# Fitting a nanobody to a Thoeris anti-defense 2-like protein

The target was a Thoeris anti-defense 2-like domain-containing protein, or possibly one domain of it. Its site combined strands with neighboring loops, offering aromatic and aliphatic side chains alongside exposed backbone.

Target sequence: MSKETFDFSEALRRMKEGKKVRRKIFADGTYAYIDKNYLGSEALMYNSIGRAAPVLWLLPEPILATDWEEV

Starting nanobody: QVQLQESGGGLVQAGGSLRLSCAASGNIFGIEYMGWYRQAPGKERELVAGIISSGSTIYADSVKGRFTISRDNAKNTVYLQMNSLKPEDTAVYYCAVIVNISRDRPRLDLYWGQGTQVTVSS

Predicted starting complex, target first:
């Protein structure tokens, strides 16, 4: 069963809806999401096994990627 | 599989300087991001500074002009030079890295260090 894949624009739209998204280059059990109240504002988070950091978007390649999928 | 060793913390007088180091070792086939975060008691862990593989950097507003992040790619090590330290910089400082853990196909994972205490006395 193949998963639907999409670009970052759609990934962002889904994250704004509360969904978790990932790419095949993410290690197993990792994903991105939006934390709506990280230090009082919204933050794009990268989660690995329950530990998250607002760091993913410092990497230019993910923004241009088209292999995003919903978790 | 990937281990982070932080060092350089300690007690320093206000106005002083410290240099933090974080060395990454283990199954590393590329380092995409290295960053420093800090957590004071009762507060959320916040980004202090980050550096990506291209050399581009980001800083929290509260540390701009005082702190400098840099990396040594040959040693897989990130540094945080902290100048003009203030009591409000007191926190446990953590490094975090996003590394490729697979030689064959990129597999990006996030690792955190154990933390190093920085205490700035007035």

Nothing was measured in the lab: all structures and outcomes here were computed. Each design was built on, and compared with, the best one so far, called the baseline. Numbering runs sequentially along each chain, with no antibody scheme, and residues belong to the nanobody unless marked as the target's.

## The CDR3 loop

The first design put tryptophan in place of Ile98, tyrosine in place of Arg105 and tryptophan in place of Leu108, all in CDR3, the third binding loop. It showed far better predicted binding and became the baseline.

Ile98 had rested against target Val55, whereas Trp98 reached target Phe26, Thr30 and Tyr46, a largely aromatic patch that plausibly suited its broad ring. Trp108 kept leucine's packing on target Ile25 and its backbone hydrogen bonds with target Ile25 and Ala27, but lost the bond to target Tyr46. Position 105 had no steady partner before or after. Elsewhere, Ile52 shifted from target Leu58 to Trp57, and Asp109 gained a hydrogen bond to target Thr30. The gain belonged to the three replacements together.

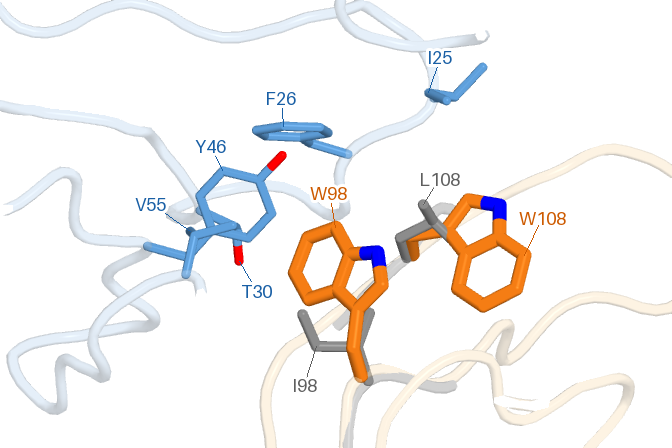
Tryptophan in place of Ile98 and Leu108 near target Ile25, Phe26, Thr30, Tyr46 and Val55, with old side chains gray, new ones orange and target residues blue. The close-ups each come from a single predicted structure, whose polar contacts are dashed; some don't hold up in repeat predictions, and the text doesn't count them.

## CDR1, CDR2 and the target's Trp57 loop

With leucine in place of Tyr33 in CDR1 and methionine in place of Ile101 in CDR3, the binder ranked below the baseline in predicted binding. Tyr33 had lain against target Leu56 and Trp57, while leucine held neither, perhaps lacking the ring's reach. Neither residue at 101 engaged the target steadily.

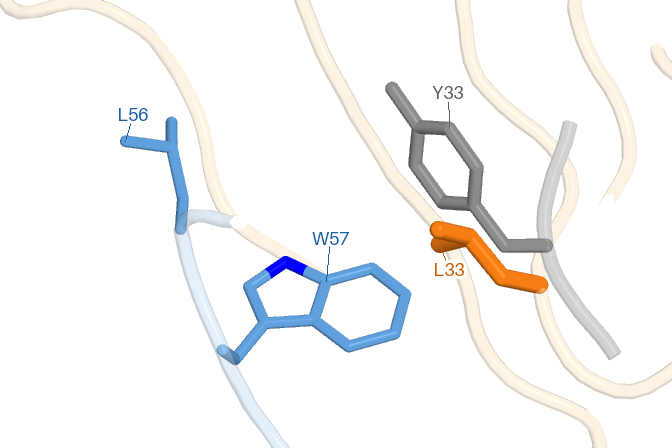
Leucine in place of Tyr33, beside target Leu56 and Trp57.

If I had to sum up the prediction for lysine in place of Ile52 and aspartate in place of Ser56, both in CDR2, it would be "far worse." Lys52 still touched target Trp57, and position 56 still had no lasting partner, so the contacts did not explain the drop. Placing a charge beside a hydrophobic surface may have been costly.

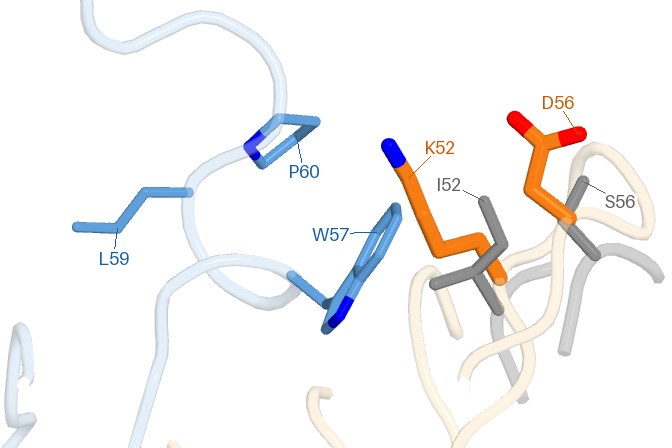
Lysine in place of Ile52 and aspartate in place of Ser56, with target Trp57, Leu59 and Pro60.

## Across the target's aromatic and aliphatic surfaces

Per the model, tryptophan in place of both Tyr33 and Ile52, with isoleucine in place of Trp108, probably lowered affinity sharply. The original residues had covered target Leu56, Trp57 and Ile25. The variant could not be placed reliably, so crowding by two large rings near target Trp57 was only a guess.

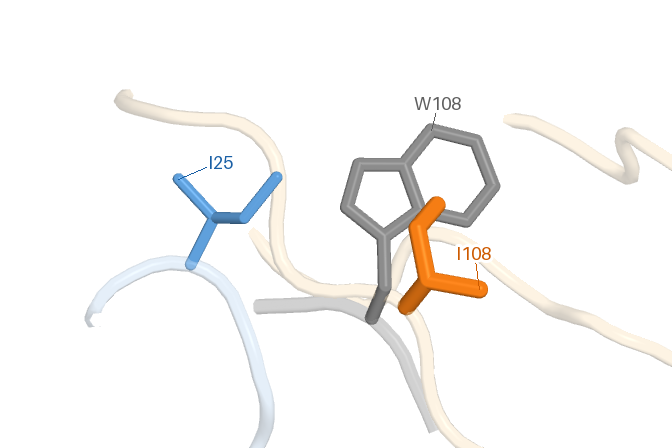
Isoleucine in place of Trp108 near target Ile25, overlaid on the baseline pose.

Introducing aspartate in place of Ser53 in CDR2 and isoleucine in place of Trp98 brought a steep decline in predicted binding. Ser53 had made no regular contact, while the reversion at 98 removed the ring that met target Phe26, Thr30 and Tyr46. That suggested Trp98 mattered, although the new pose was uncertain and the added charge could have contributed.

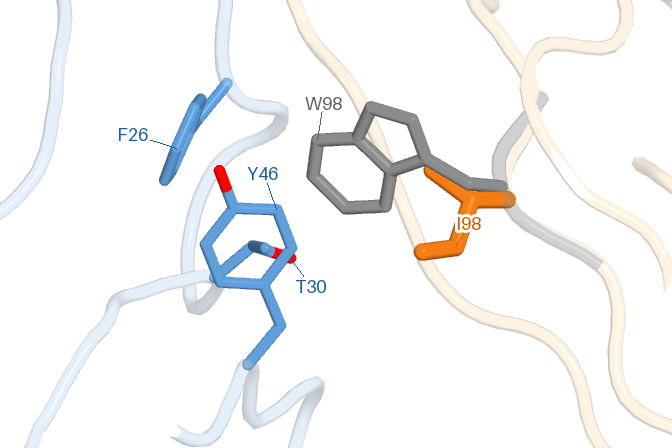
Isoleucine in place of Trp98 near target Phe26, Thr30 and Tyr46, overlaid on the baseline pose.

Carrying glycine in place of both Tyr33 and Asp109, plus leucine in place of Trp98, the binder was expected to attach far less firmly. No dependable pose emerged. The replacements removed two packing rings and the CDR3 carboxylate that had hydrogen-bonded to target Thr30 and Ser48, and the glycines may also have loosened the loops.

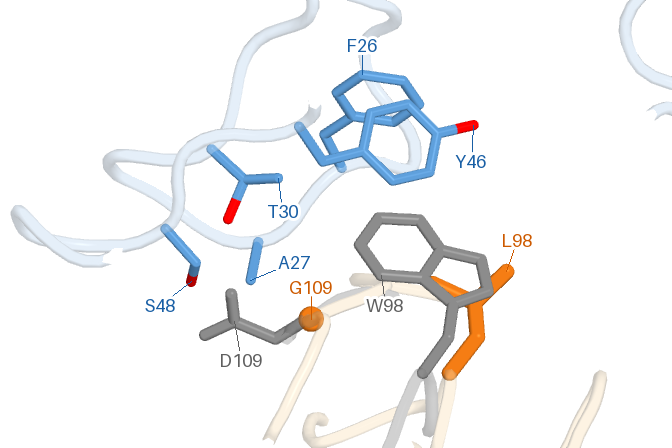
Leucine in place of Trp98 and glycine in place of Asp109, with target Phe26, Thr30, Tyr46 and Ser48.

The design with leucine in place of Ile52, aspartate in place of Arg107 and alanine in place of Asp109 showed much poorer predicted binding. Ile52 had met target Trp57, while Arg107 in CDR3 had only grazed target Ile25 and Ala27. The new contacts were unresolved, but alanine's side chain could not have supplied Asp109's hydrogen bonds.

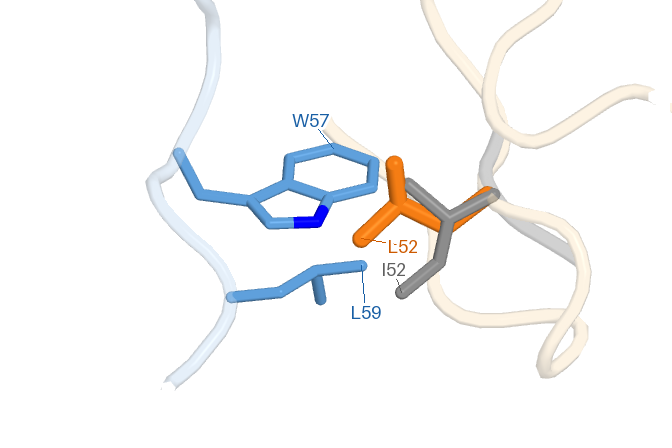
Leucine in place of Ile52 near target Trp57 and Leu59, overlaid on the baseline pose.

With asparagine in place of Tyr33, alanine in place of Ile101 and isoleucine in place of Leu110, the binder fell far below the baseline in modelled binding. Leu110 in CDR3 had sat on target Ala52 and Ala53. The new placement was unreliable, but small, polar asparagine seemed a poor substitute for a ring against target Leu56 and Trp57.

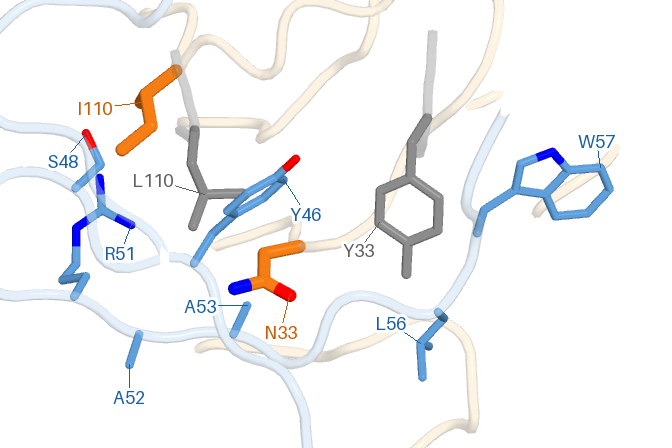
Isoleucine in place of Leu110 and asparagine in place of Tyr33, with target Ala52, Ala53, Leu56 and Trp57.

For tryptophan in place of Ile51 in CDR2 and isoleucine in place of Arg107, the computed verdict was "much worse." Ile51 had lacked a steady target contact, Arg107 had made only glancing ones, and the variant had no clear pose. Contacts therefore explained little, though the bulky tryptophan may have disturbed the nanobody's own packing.

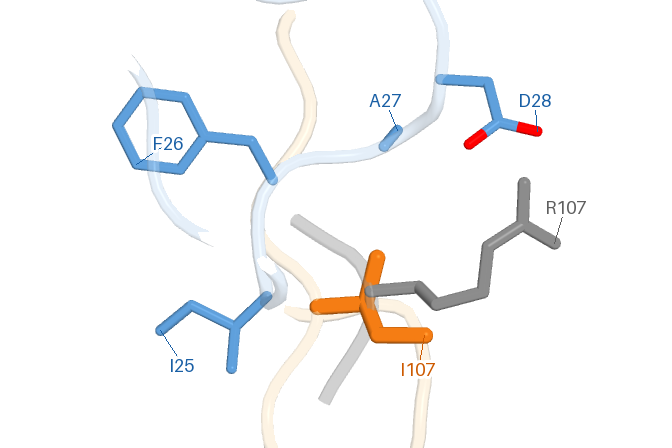
Isoleucine in place of Arg107, beside target Ile25, Phe26, Ala27 and Asp28.

According to the model, leucine in place of both Glu32 and Trp108, with isoleucine in place of Trp98, probably cut affinity greatly. Glu32 in CDR1 had leaned on target Leu59. Both CDR3 tryptophans reverted to their starting residues, which again pointed to the value of large rings, though no trustworthy pose confirmed it.

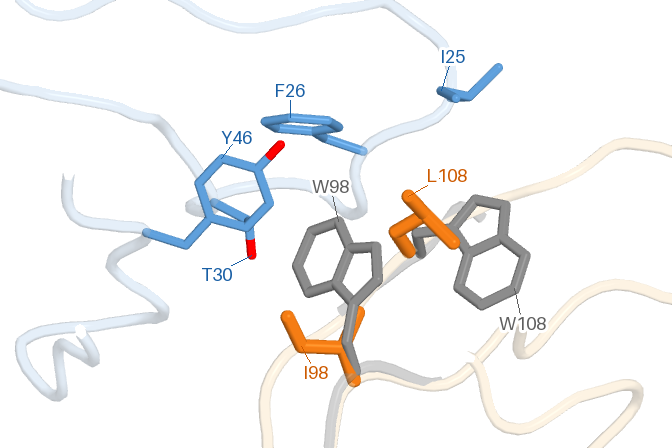
Leucine in place of Trp108 and isoleucine in place of Trp98 near target Ile25, Phe26 and Tyr46, overlaid on the baseline pose.

## CDR3 along the target's strands

Putting threonine in place of Ile101, histidine in place of Arg107 and isoleucine in place of Leu110 gave a decline in predicted binding. Position 101 stayed disengaged, and His107 settled against target Ala27, which arginine had only brushed. Ile110 met target Tyr46 instead of Ala52 and Ala53, suggesting that branching nearer the backbone fitted the alanine surface less well.

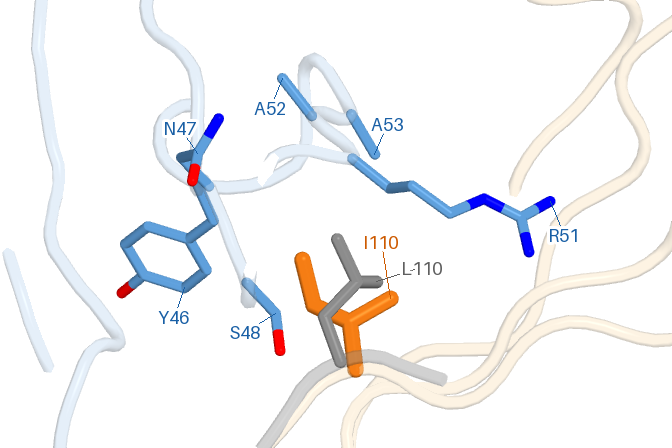
Isoleucine in place of Leu110, with target Tyr46, Ala52 and Ala53.

Bearing tyrosine in place of Ile52 and serine in place of Leu110, the binder was predicted to hold on much more weakly. Its position on the target was uncertain. Serine offered little nonpolar surface to cover target Ala52 and Ala53, and tyrosine may have been too long for isoleucine's spot beside target Trp57.

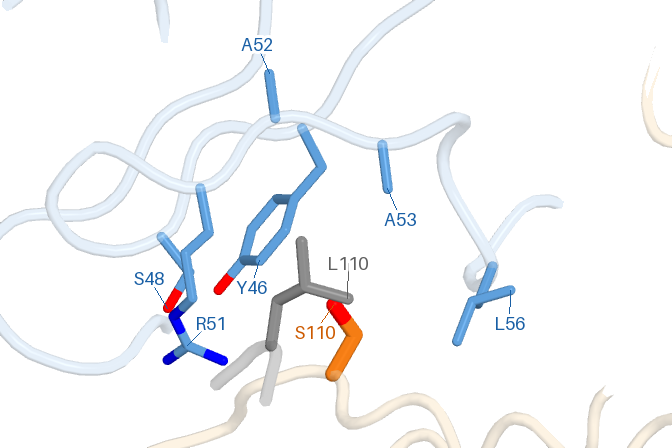
Serine in place of Leu110, with target Tyr46, Ser48, Ala52 and Ala53.

The design with phenylalanine in place of Gly50 in CDR2 and asparagine in place of Asp109 showed far poorer computed binding. Gly50 had just skimmed target Leu56, perhaps leaving no room for a ring. Asparagine could in principle still hydrogen-bond to target Thr30 and Ser48, but the pose was too doubtful to tell.

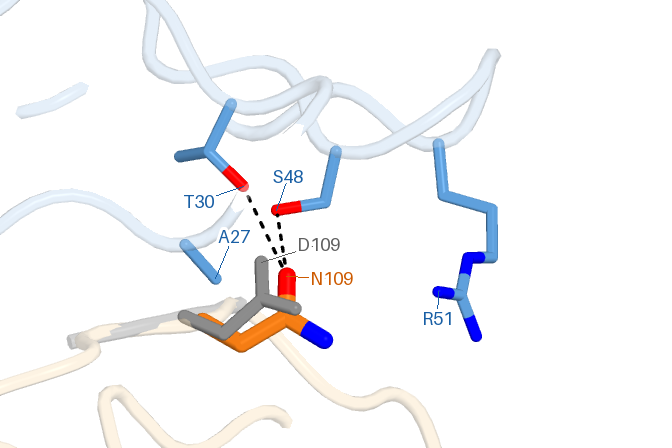
Asparagine in place of Asp109, with target Ala27, Thr30, Ser48 and Arg51.

## The CDR2 and CDR3 sides of the site

With aspartate in place of Gly50 and proline in place of Ile101, the binder ranked far beneath the baseline in predicted affinity. No reliable complex was available to explain this. Aspartate may have forced a charge against target Leu56, while proline could have bent CDR3 without touching the target.

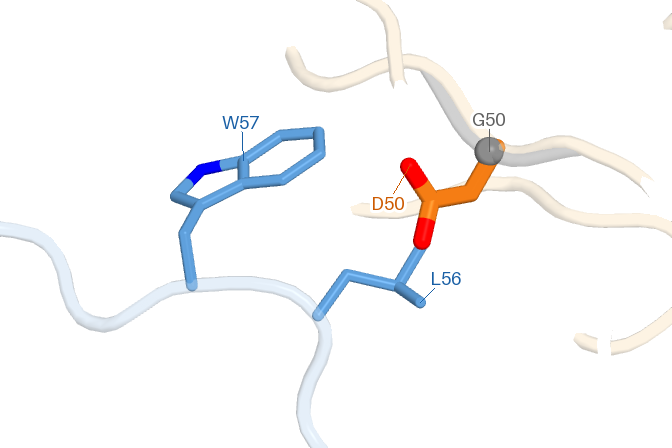
Aspartate in place of Gly50 near target Leu56 and Trp57, overlaid on the baseline pose.

My summary of the prediction for arginine in place of Ser56, serine in place of Trp108 and alanine in place of Leu110 would be "far worse." Ser56 had no stable partner, but the other two had covered target Ile25, Ala52 and Ala53. Shrinking both probably sacrificed hydrophobic packing, although the new arrangement remained unclear.

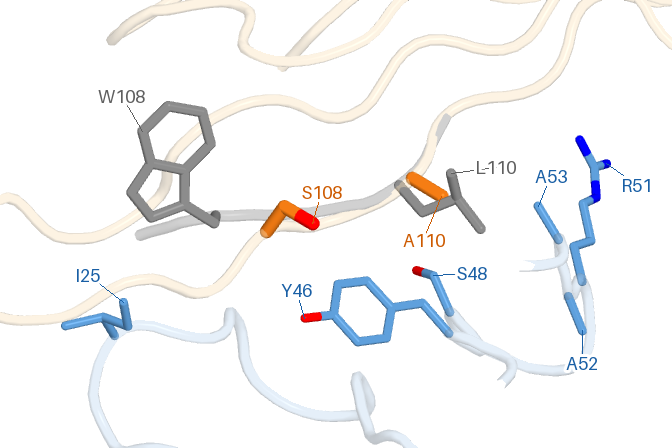
Serine in place of Trp108 and alanine in place of Leu110 near target Ile25, Ala52 and Ala53, overlaid on the baseline pose.

Per the model, asparagine in place of Ser56, valine in place of Ile58 and glycine in place of Arg107 probably reduced affinity by a wide margin. Ile58 in CDR2 had rested on target Leu56 and Trp57. With no credible pose the cause stayed open, though glycine might have made CDR3 too flexible next to Trp108's backbone bonds.

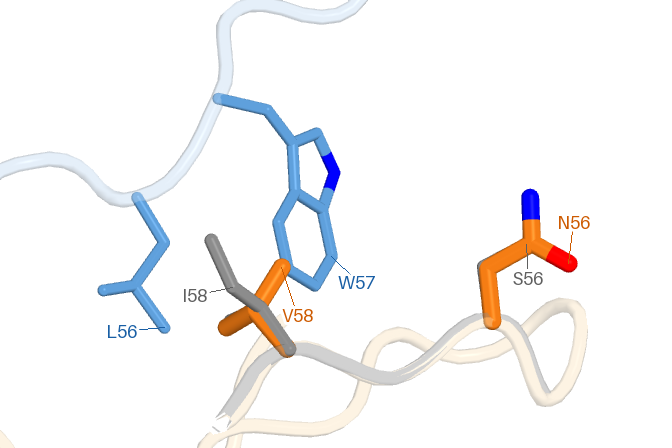
Valine in place of Ile58 and asparagine in place of Ser56 near target Leu56 and Trp57, overlaid on the baseline pose.

Introducing valine in place of Ile58 and serine in place of Asp109 brought an improvement in predicted binding, and both replacements joined the baseline. Val58 kept target Leu56 but let go of Trp57. Ser109 retained the hydrogen bond to target Ser48 while losing aspartate's contacts with target Ala27 and Thr30, and Leu110 gained a backbone hydrogen bond to target Ser48. A small, neutral hydroxyl may have let CDR3 settle closer to the strand. Valine alone now seemed unlikely to explain the previous design's drop.

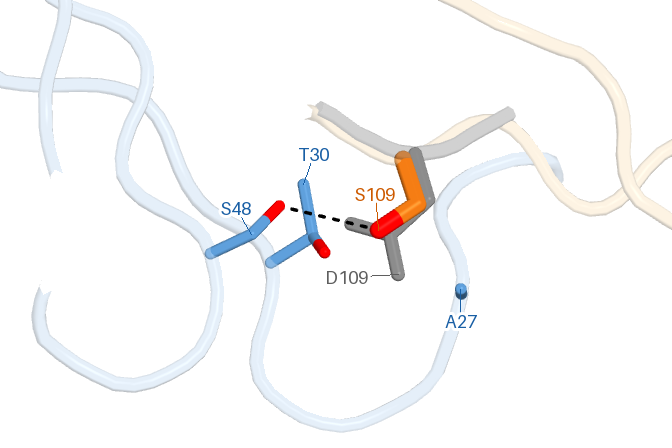
Serine in place of Asp109, with target Ala27, Thr30 and Ser48.

Carrying tyrosine in place of Met34 in CDR1 and histidine in place of Ile52, the binder was expected to attach far more firmly than this new baseline, and both were kept. Tyr34 only brushed target Leu56, where methionine had no steady contact. His52 met target Trp57 and Leu59 as isoleucine had, its compact ring perhaps suiting the tryptophan.

Around them, Tyr33 gained a hydrogen bond to the backbone of target Leu56, Val58 reached target Trp57, and Leu110 added a backbone hydrogen bond to target Arg51. Glu32 parted from target Leu59, and Trp98 from target Trp57. The pair may therefore have acted by reseating the wider interface.

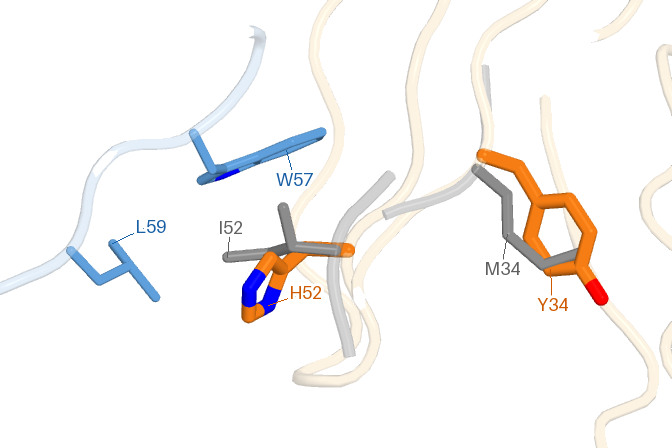
Histidine in place of Ile52 and tyrosine in place of Met34, with target Trp57 and Leu59.

## The whole interface

That last design was the best overall, with far better predicted binding than the start and a confidently modelled interface. It carried Tyr34, His52, Val58, Trp98, Tyr105, Trp108 and Ser109.

Final nanobody: QVQLQESGGGLVQAGGSLRLSCAASGNIFGIEYYGWYRQAPGKERELVAGIHSSGSTVYADSVKGRFTISRDNAKNTVYLQMNSLKPEDTAVYYCAVWVNISRDYPRWSLYWGQGTQVTVSS

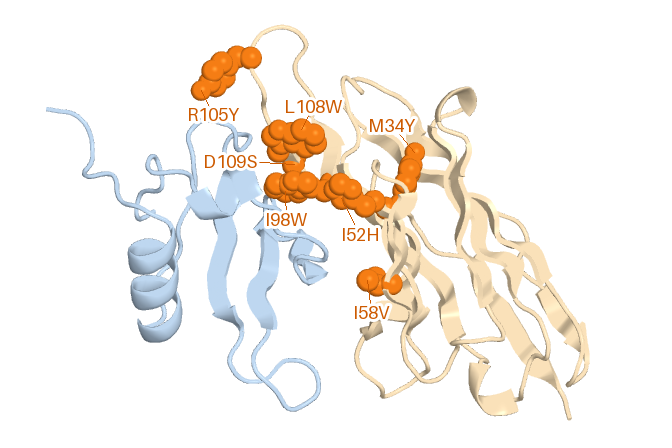
The final complex, with the target pale blue, the binder pale orange and side chains that differ from the start as orange spheres.

Because replacements always came in groups, preferences at single positions remained inferences. In CDR3, the predictions favored tryptophan at 98 against target Phe26, Thr30 and Tyr46, and tryptophan at 108 on target Ile25, with its backbone paired to that loop. They also favored a small hydrogen-bonding residue at 109 facing target Ser48, and leucine at 110 over target Ala52 and Ala53.

Around target Leu56, Trp57 and Leu59, the preferred set was tyrosine at 33, histidine at 52 together with tyrosine at 34, and a modest aliphatic residue at 58. Framework residues Tyr37, Glu44, Arg45, Leu47 and Trp112 also met the target but were never varied.

The predictions disfavored designs that shrank the rings at 33, 98 or 108, replaced Arg107 or Leu110, added bulk or charge at Gly50, or put lysine or a larger ring than histidine at 52. Overall, they favored well-sized aromatic and aliphatic side chains on the target's nonpolar patches, with CDR3 close enough to hydrogen-bond through its backbone.